The residue to learn first on this target is a methionine. It stands on a largely greasy helical surface, with charged residues close by, and a binder has to cover the grease while finding partners for the charges. The target is a phage regulatory CII family protein from Ruegeria, and the sequence shown may be only one domain of it. The binder is a minibinder of 65 residues, most of them in two helices. The structures and binding effects described here are plausible, but all of them are computed and none is measured.

Target sequence: MRRGQEFANLVHGLLVTDERGRTAEIANSMGLSYDALYARLRNRVVFSPEEIRSLIAVLPDARIASWLLLGTGFFAAERGALDQPDLDARESLRHSVIRMIVDASEAAAQVEIALSDGRIDHREAAQIQKDILAAERAIATLKAHVKEFETQKS

Starting binder: SRLLEEFYALKRRMLRNVERIAELIVRAADGEDRPPAVAEAERLLDEASRDVRRLERSVRRAARR

Computed backbone of the complex, before any changes:
């Protein structure tokens, strides 16, 4: 596979259900023309680091950050206050717990399905990797929120 | 098989840790034993992070076969 193709495929897949409307909106927010962003989604042009930072800012899907960190000693976490500025720390924490339960349950189901025959093919491994990233994201988000909660005066 | 048993054991541990963390976080948010609950939740979150990385490595090894 060509250099940059996996990342381009990831981002393109996140936009697949609203290709024209959402893609154009995101391009505009990044300061790119529609055609310039689409060239990157097709991997005709590789995303630059600055473009990746801009993309994360306007498409705040933690799966992008998690993919970049996969196989490293780091994992991504969301900033709770930035996502829901009108929620207090207690409500933000409760929301994160619910998301963690949902994401962990989905990951467990996918792992169980893939293990049904005791072998994992490449398609199953890719799906399980996505579910593992979701679980990792949920754990990291809770760690960040617990730290914010800990620093607040009780 | 041994592979299946390994994955099921790891899956059960991950789910148990998530449920326990959820309980501790709810208790801390309600103000009950807040400092101990936060400290224990942090320990379990670190353990969960290590388990997720182990699961990822196991999946990569299994996919190579």
């Amino acid at each position: 596979m060509r250099r940059g193709q996996e990342f381009a495929n990831l981002v393109h897949g996140l936009l697949v259900t609203d290709e024209r409307g959402r893609t154009a909106e995101i391009a505009n927010s990044m300061g790119l023309s529609y055609d310039a962003l689409y060239a990157r989604l097709r991997n005709r042009v590789v995303f630059s680091p600055e473009e990746i930072r801009s993309l994360i800012a306007v498409l705040p899907d933690a799966r992008i950050a998690s993919w970049l960190l996969l196989g490293t000693g780091f994992f991504a976490a969301e900033r709770g206050a930035l996502d829901q500025p009108d929620l207090d720390a207690r409500e933000s924490l409760r929301h994160s717990v619910i998301r963690m339960i949902v994401d962990a349950s989905e990951a467990a189901a996918q792992v169980e399905i893939a293990l049904s025959d005791g072998r994992i093919d490449h398609r199953e491994a890719a799906q399980i990797q996505k579910d593992i990233l979701a679980a990792e994201r949920a754990i990291a988000t809770l760690k960040a929120h617990v730290k914010e909660f800990e620093t607040q005066k009780s | 098989s041994r592979l299946l048993e390994e994955f099921y054991a790891l899956k059960r541990r991950m789910l148990r840790n998530v449920e326990r963390i959820a309980e501790l976080i709810v208790r801390a948010a309600d103000g009950e034993d807040r400092p101990p609950a936060v400290a224990e939740a942090e320990r379990l979150l670190d353990e969960a992070s290590r388990d997720v990385r182990r699961l990822e490595r196991s999946v990569r090894r299994a996919a190579r076969r």

The methionine is target Met100. In the starting model, Val18 and Ile21 on the binder's first helix both cover it. Toward one end of that helix, Leu4 and Phe7 sit on target Leu115, and Lys11 forms a salt bridge with target Glu112. Toward the other end, Ile25 reaches target Leu93, Val97 and Val146, while Asp30 pairs with target Arg90 and Arg94. The second helix adds Leu45, Val52, Leu55 and Val59 over target Leu142, Glu136, Ile132, Ala125 and Ile128. Its Asp46 forms a salt bridge with target Lys143.

The first mutant carries p.Ala62Gly, near the end of the binder's second helix. As a result of p.Ala62Gly, predicted affinity holds, and the starting design remains the best design so far. Ala62 only grazes target Ile120, and Gly62 does the same. The likely reason is that so small a side chain has little contact to lose.

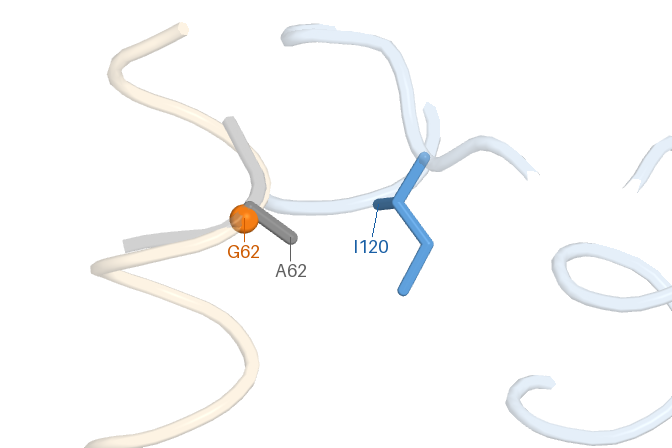
Binder p.Ala62Gly beside target Ile120, with the old side chain in gray, the new one in orange and the target's residue in blue. Dashes in these pictures mark polar contacts in a single prediction; a bond that most other predictions lack is treated as absent in the text.

The next mutant combines p.Ile21Met in the first helix with p.Ala63Val in the second. For this binder, the pair is predicted to hinder binding, so neither mutation is kept. Met21 still covers target Met100 and adds target Leu142, while residue 63 touches target Ile120, His122 and Ala125 only lightly before and after. The contacts don't explain the loss, and the two mutations are not separated.

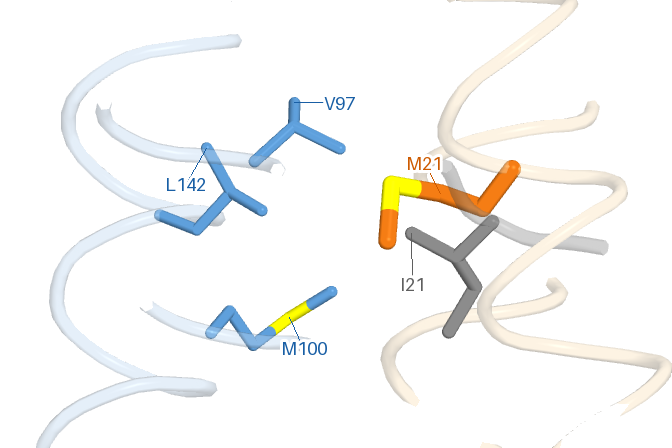
Binder p.Ile21Met near target Val97, Met100 and Leu142.

Next comes p.Leu15Pro, within the first helix. The p.Leu15Pro variant is thought to leave this binder less able to bind the target, and the best design so far is unchanged. Neither Leu15 nor Pro15 has a lasting contact with the target. What disappears is a hydrogen bond elsewhere, from the side chain of binder Arg34 to the backbone of target Phe149. Proline fits poorly inside a helix, so the harm probably comes through the binder's own shape.

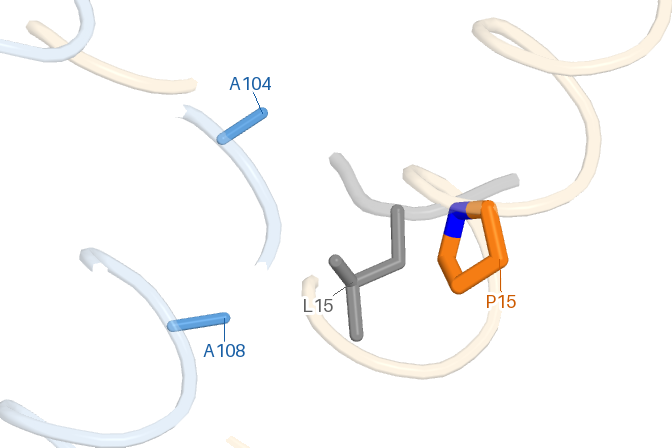
Binder p.Leu15Pro, with target Ala104 and Ala108 nearby.

Another mutant pairs p.Ala48Pro with p.Arg53Phe, both in the second helix. The predicted affinity conferred by the pair trails that of the best design so far by a wide margin, and both mutations are dropped. Beforehand, Ala48 brushes target Ile139 and Arg53 brushes target Phe75. Afterward the model gives no trustworthy placement, so there are no new contacts to read. A proline within a helix is a plausible cause, but p.Arg53Phe may share the blame.

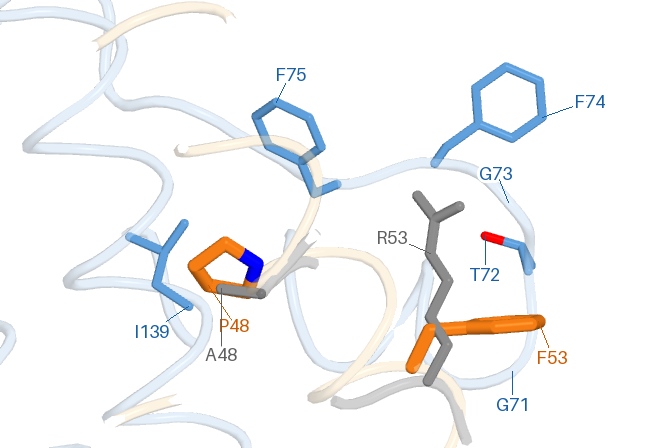
Binder p.Arg53Phe and p.Ala48Pro, with target Gly71, Thr72, Gly73, Phe74, Phe75 and Ile139.

The next mutant joins p.Leu55Arg and p.Val59Tyr, one helical turn apart on the second helix. Together they appear strongly detrimental to binding in the prediction, and the best design so far stands. Leu55 covers target Ile132, and Val59 covers target Ala125 and Ile128. With the mutations, the binder can no longer be placed reliably. Putting a positive charge and a bulky ring against greasy residues is a likely problem, though this mutant can't say which matters more.

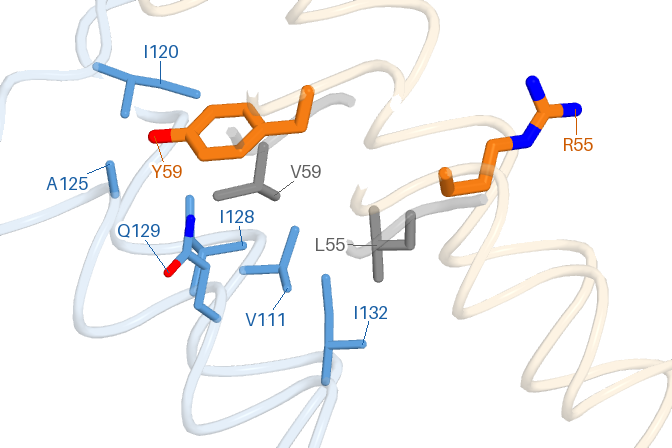
Binder p.Val59Tyr and p.Leu55Arg around target Val111, Ile120, Ala125, Ile128, Gln129 and Ile132.

In the next mutant, p.Phe7Tyr and p.Asp30Glu change two distant points on the first helix. As a result of the two mutations, predicted affinity decreases greatly, and neither is carried forward. Phe7 rests on target Leu115, and Asp30 holds salt bridges to target Arg90 and Arg94. Tyrosine keeps the ring but adds a polar hydroxyl, while glutamate keeps the charge on a longer arm. Both changes look mild, the new pose is unreliable, and the size of the loss goes unexplained.

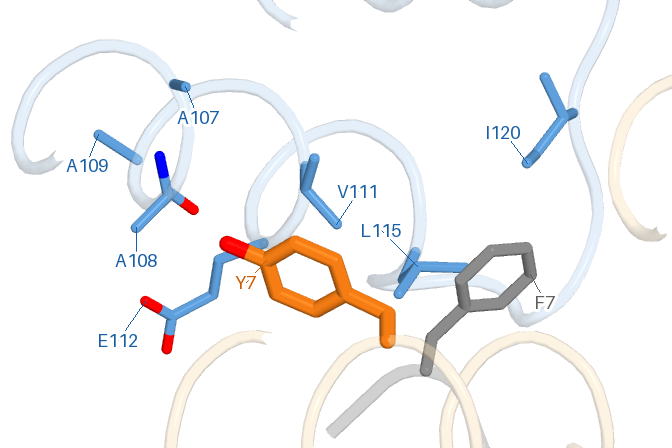
Binder p.Phe7Tyr laid onto the earlier design's pose, near target Ala107, Ala108, Ala109, Val111, Glu112, Leu115 and Ile120.

The next mutant carries p.Ile25Tyr, on the first helix. For this binder, p.Ile25Tyr is predicted to hinder binding, and isoleucine stays. Ile25 sits among target Leu93, Val97 and Val146, three greasy side chains. No dependable placement is available for Tyr25. The likeliest reading is that a large ring with a polar tip suits this spot poorly.

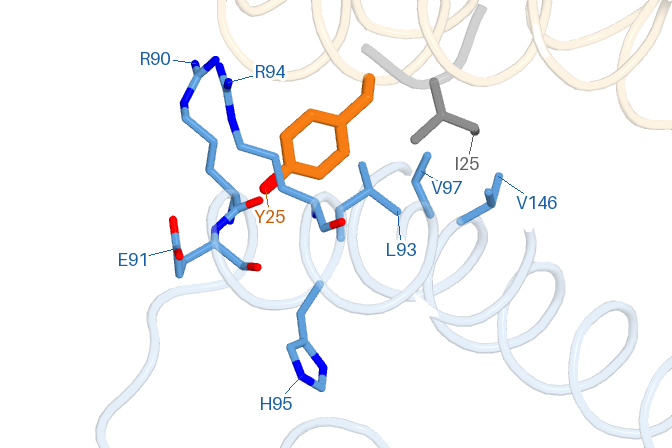
Binder p.Ile25Tyr laid onto the earlier design's pose, near target Arg90, Glu91, Leu93, Arg94, His95, Val97 and Val146.

At the same position, another mutant carries p.Ile25Val. The p.Ile25Val variant is thought to leave this binder better able to bind the target, so Val25 is carried forward in the new best design so far. Val25 keeps target Leu93 and Val97 but gives up Val146, and binder Asp30 loses its salt bridge to target Arg90. The contact changes therefore don't account for the gain. Together with the tyrosine result, it hints that a small greasy side chain fits best here.

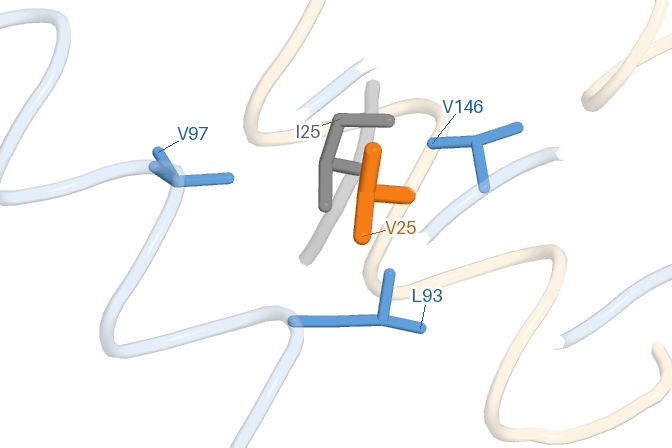
Binder p.Ile25Val against target Leu93, Val97 and Val146.

Next is p.Val18Tyr, in the middle of the first helix. Its predicted affinity exceeds that of the best design so far, and Tyr18 joins Val25. Val18 covers target Met100 and Ile101, whereas Tyr18 keeps Met100 and trades Ile101 for Ala104. Binder Val52 also gains target Ile139, although Arg34 loses its hydrogen bond to the backbone of target Phe149 and its contact with target Lys153. A broader, aromatic side chain probably covers the methionine better.

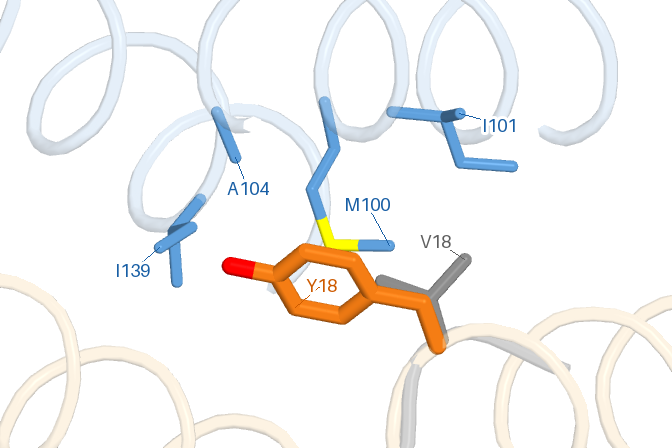
Binder p.Val18Tyr facing target Met100, Ile101, Ala104 and Ile139.

The next mutant carries p.Val59Met, on the second helix. In the prediction, p.Val59Met appears inconsequential for binding, and valine stays. Val59 packs against target Val111 and Ile128. Met59 keeps Ile128, loses Val111, and picks up target Ile120, Ala125 and Gln129. Both side chains are greasy, which may be what counts here, and the wider spread of contacts brings no predicted benefit.

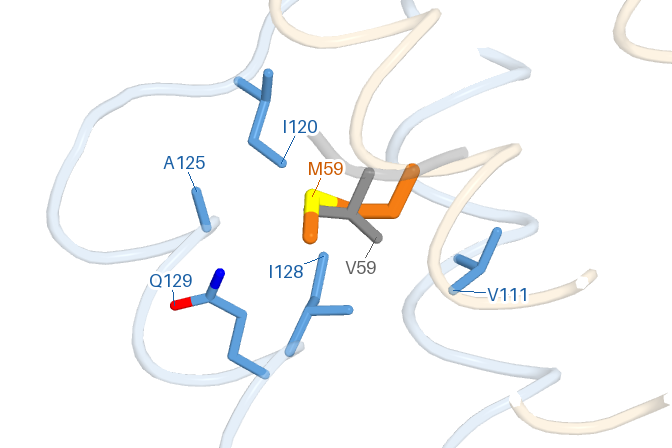
Binder p.Val59Met among target Val111, Ile120, Ala125, Ile128 and Gln129.

Another mutant combines p.Tyr18Val with p.Arg53Ala. As a result of the pair, predicted affinity decreases, and Tyr18 and Arg53 both remain. Val18 returns to target Met100 and Ile101, giving up Ala104. Ala53 merely grazes target Glu136, with which Arg53 forms a salt bridge. Loss of the ring and loss of the positive charge could each contribute, and this mutant doesn't separate them. Arg34 regains its hydrogen bond to the backbone of target Phe149, but that doesn't rescue the design.

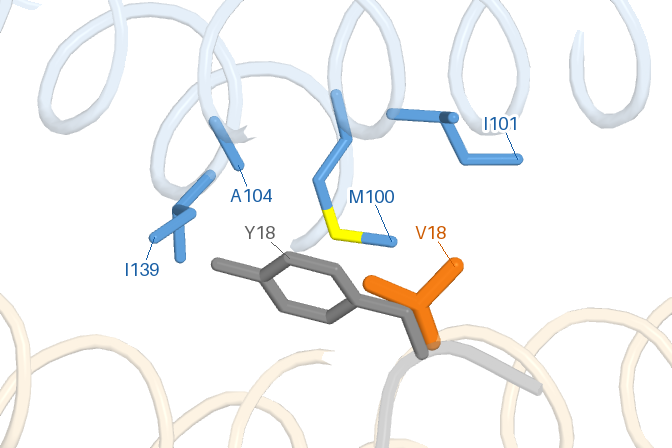
Binder p.Tyr18Val near target Met100, Ile101, Ala104 and Ile139.

The next mutant carries p.Val52Met, midway along the second helix. For this binder, p.Val52Met is predicted to help binding, and Met52 is carried forward with Val25 and Tyr18. Val52 touches target Ala135, Glu136 and Ile139. Met52 keeps the first two, gives up Ile139, and reaches target Ala104 and Ile132. A longer greasy side chain plausibly covers more of this surface. Elsewhere, binder Leu55 adds contact with target Ile132, and Arg34 with target Lys153.

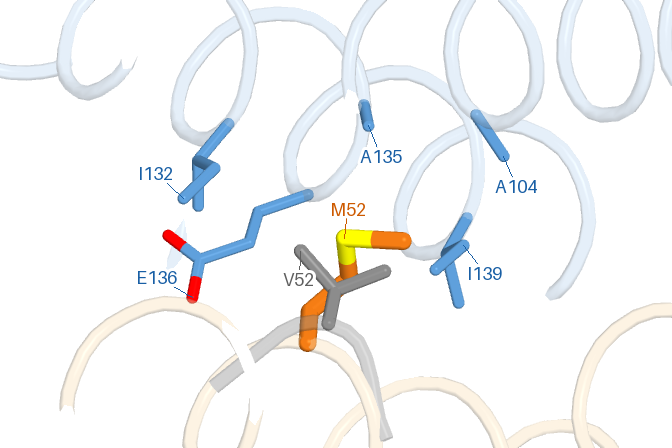
Binder p.Val52Met reaching toward target Ala104, Ile132, Ala135, Glu136 and Ile139.

Next is p.Leu55Lys, almost one turn further along the same helix. The p.Leu55Lys variant is thought to leave this binder far less able to bind the target, and leucine stays. Leu55 packs against target Val111 and Ile132, both greasy. With lysine there, the model no longer settles on a credible arrangement. A positive charge set against such neighbors probably costs a great deal, which also fits the earlier mutant that had arginine at this position.

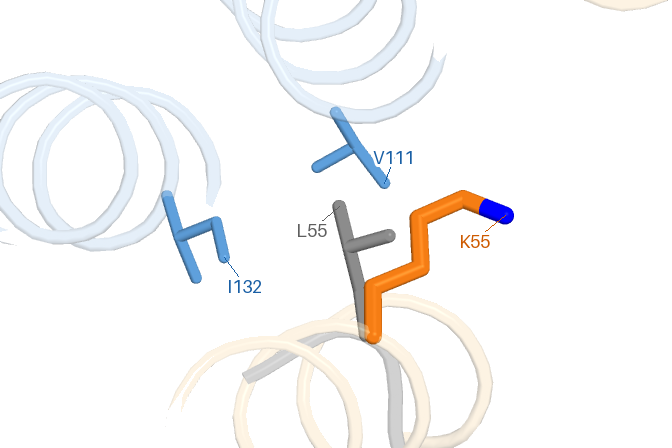
Binder p.Leu55Lys beside target Val111 and Ile132.

The next mutant joins p.Ala22Leu on the first helix with p.Glu42Tyr on the second. The predicted affinity conferred by the pair equals that of the best design so far, and neither mutation is adopted. Ala22 only brushes target Val97, while Leu22 packs against target Val97 and Ile101. Glu42 covers target Val146 but lies near the like charge of target Glu150; Tyr42 moves to target Lys143 and Lys147. More contact brings no predicted gain, perhaps because benefits and costs cancel.

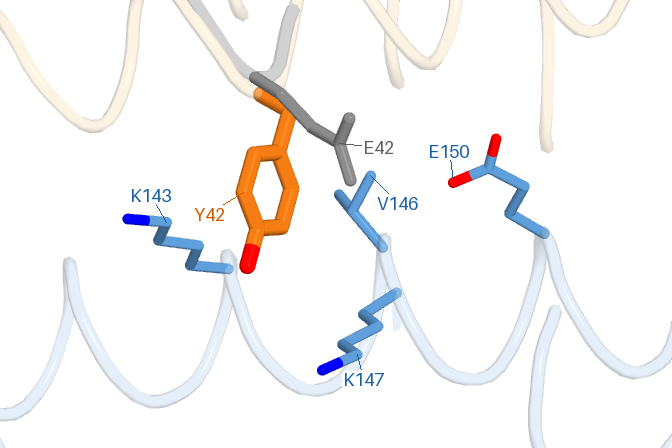
Binder p.Glu42Tyr near target Lys143, Val146, Lys147 and Glu150.

Another mutant carries p.Met52Asn. In the prediction, p.Met52Asn appears strongly detrimental to binding, so methionine stays. Asn52 gains a hydrogen bond to target Glu136 and still packs against it, but it loses target Ala104, Ile132 and Ala135. The new polar contact probably can't repay the greasy cover given up by a shorter, polar side chain.

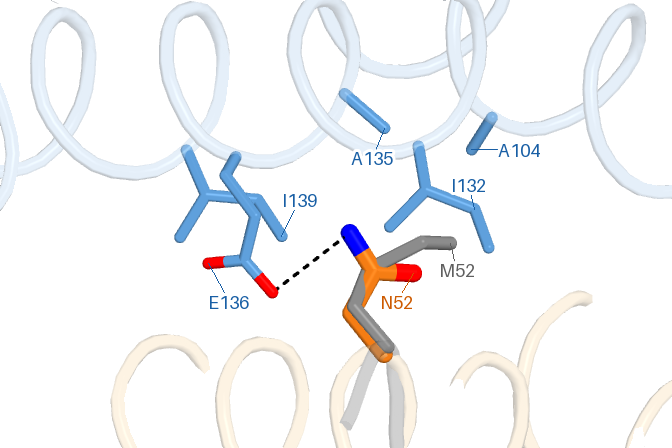
Binder p.Met52Asn near target Ala104, Ile132, Ala135, Glu136 and Ile139.

The next mutant carries p.Glu56Val, also on the second helix. As a result of p.Glu56Val, predicted affinity decreases, and glutamate is kept. Glu56 packs against target Gln129 and Ile132, with the like charge of target Glu136 nearby. Val56 keeps Ile132 but loses Gln129. Removing the repulsion doesn't help overall, possibly because a polar side chain suits the neighborhood of Gln129 better.

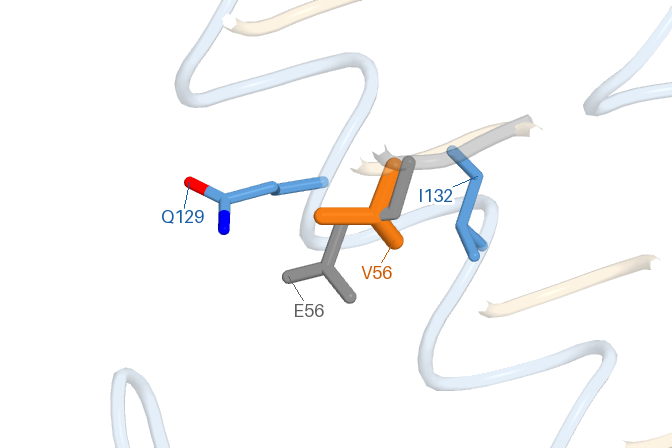
Binder p.Glu56Val beside target Gln129 and Ile132.

At the same position, another mutant carries p.Glu56Thr. For this binder, p.Glu56Thr is predicted to be binding-neutral, and Glu56 remains. Thr56 only skims target Ile132 and Glu136, and binder Leu3 loses its contact with target Leu115. Threonine is close to valine in size but has a hydroxyl, so the better showing of threonine again suggests that some polarity is useful here.

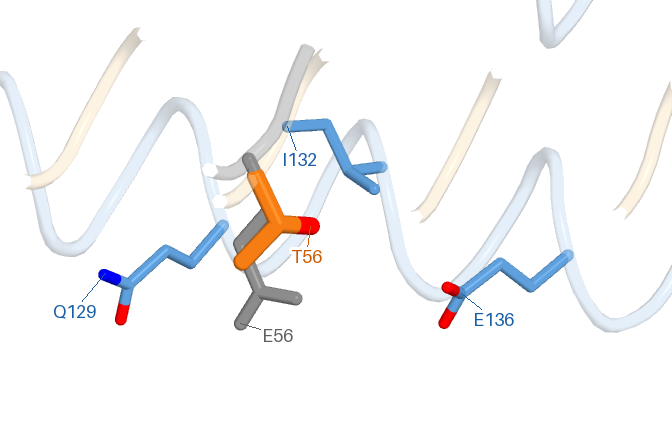
Binder p.Glu56Thr near target Gln129, Ile132 and Glu136.

The next mutant carries p.Tyr18Phe, back on the first helix. The p.Tyr18Phe variant is thought to leave this binder just as able to bind the target, and Tyr18 stays in place. Both side chains pack against target Met100 and Ala104. Phenylalanine lacks only the hydroxyl, so the ring itself probably does most of the work.

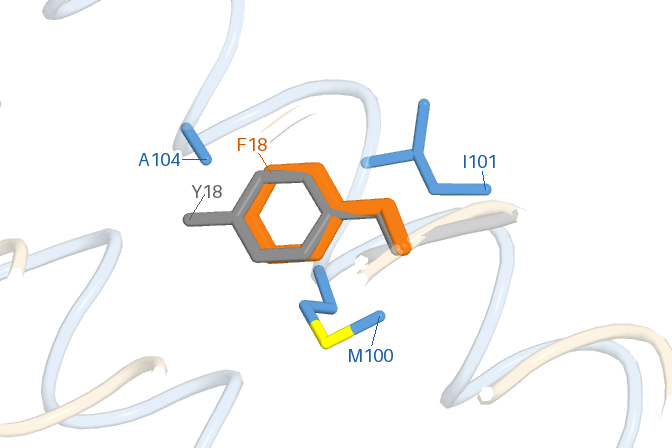
Binder p.Tyr18Phe, with the old binder laid onto the new pose, near target Met100, Ile101 and Ala104.

Another mutant pairs p.Tyr18His with p.Val38Leu, on the first and second helices. The predicted affinity conferred by the pair exceeds that of the best design so far, and both mutations are carried forward. His18 keeps target Met100 but loses Ala104. Leu38 stays on target Glu150 and adds Val146 and Phe149, as a larger greasy side chain can. Arg34 regains its side-chain hydrogen bond to the backbone of target Phe149, and the backbone of binder Arg65 gains one to target Arg119. Leu38 looks the likelier contributor, but the two mutations are never tested apart.

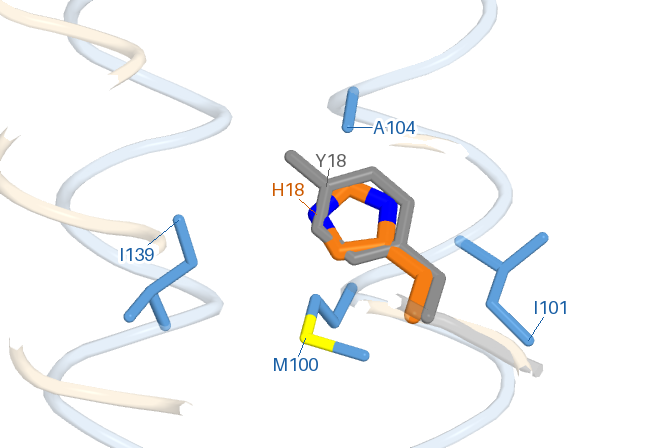
Binder p.Tyr18His near target Met100, Ile101, Ala104 and Ile139.

This mutant is the best design overall, and its predicted affinity is far better than that of the starting design. It differs from the start at four positions: His18, Val25, Leu38 and Met52.

Final binder: SRLLEEFYALKRRMLRNHERIAELVVRAADGEDRPPALAEAERLLDEASRDMRRLERSVRRAARR

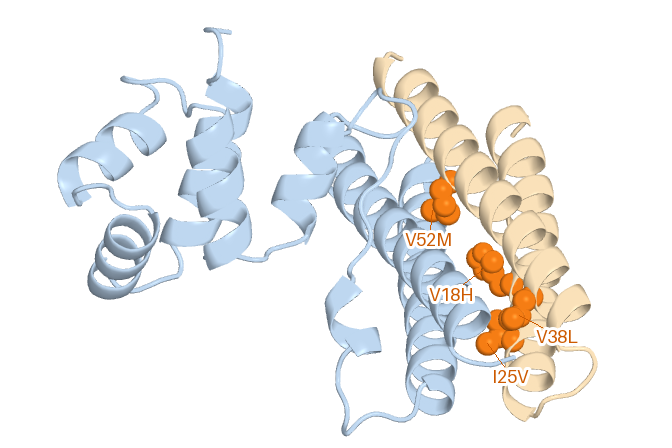
The whole final complex, with the target in pale blue, the binder in pale orange and the side chains that differ from the start as orange spheres.

For the next binder against this target, the predictions favor greasy side chains along the middle of both helices, each sized to its place. Position 25 favors valine, small enough for target Leu93 and Val97, over isoleucine or tyrosine. Position 52 favors methionine, which spreads over target Ile132, Ala135 and Glu136, while asparagine costs a great deal. Position 55 needs leucine or something similarly greasy against target Val111 and Ile132, and a positive charge should be avoided. Position 59 accepts valine or methionine.

Over target Met100, position 18 favors a ring: tyrosine and phenylalanine are predicted to do equally well, and histidine does well alongside Leu38. Valine is weaker there, though its return is tested only together with the loss of Arg53. Leucine at position 38 is promising for target Val146 and Phe149, with its own share unproven. Position 56 seems to want some polarity near target Gln129.

Charges belong at the edges, where the final model pairs Lys11 with target Glu112, Asp30 with target Arg94, and Asp46 with target Lys143. These pairs are sensible to keep, but no mutation tests any of them alone. Phe7 is also best left as it is, since its one replacement comes with a change at Asp30 and a large predicted loss. Proline is best kept out of the helices: it is harmful alone at position 15, and part of a badly failing pair at position 48. Finally, added contact is a poor guide by itself, because several mutants here touch more of the target without any predicted gain.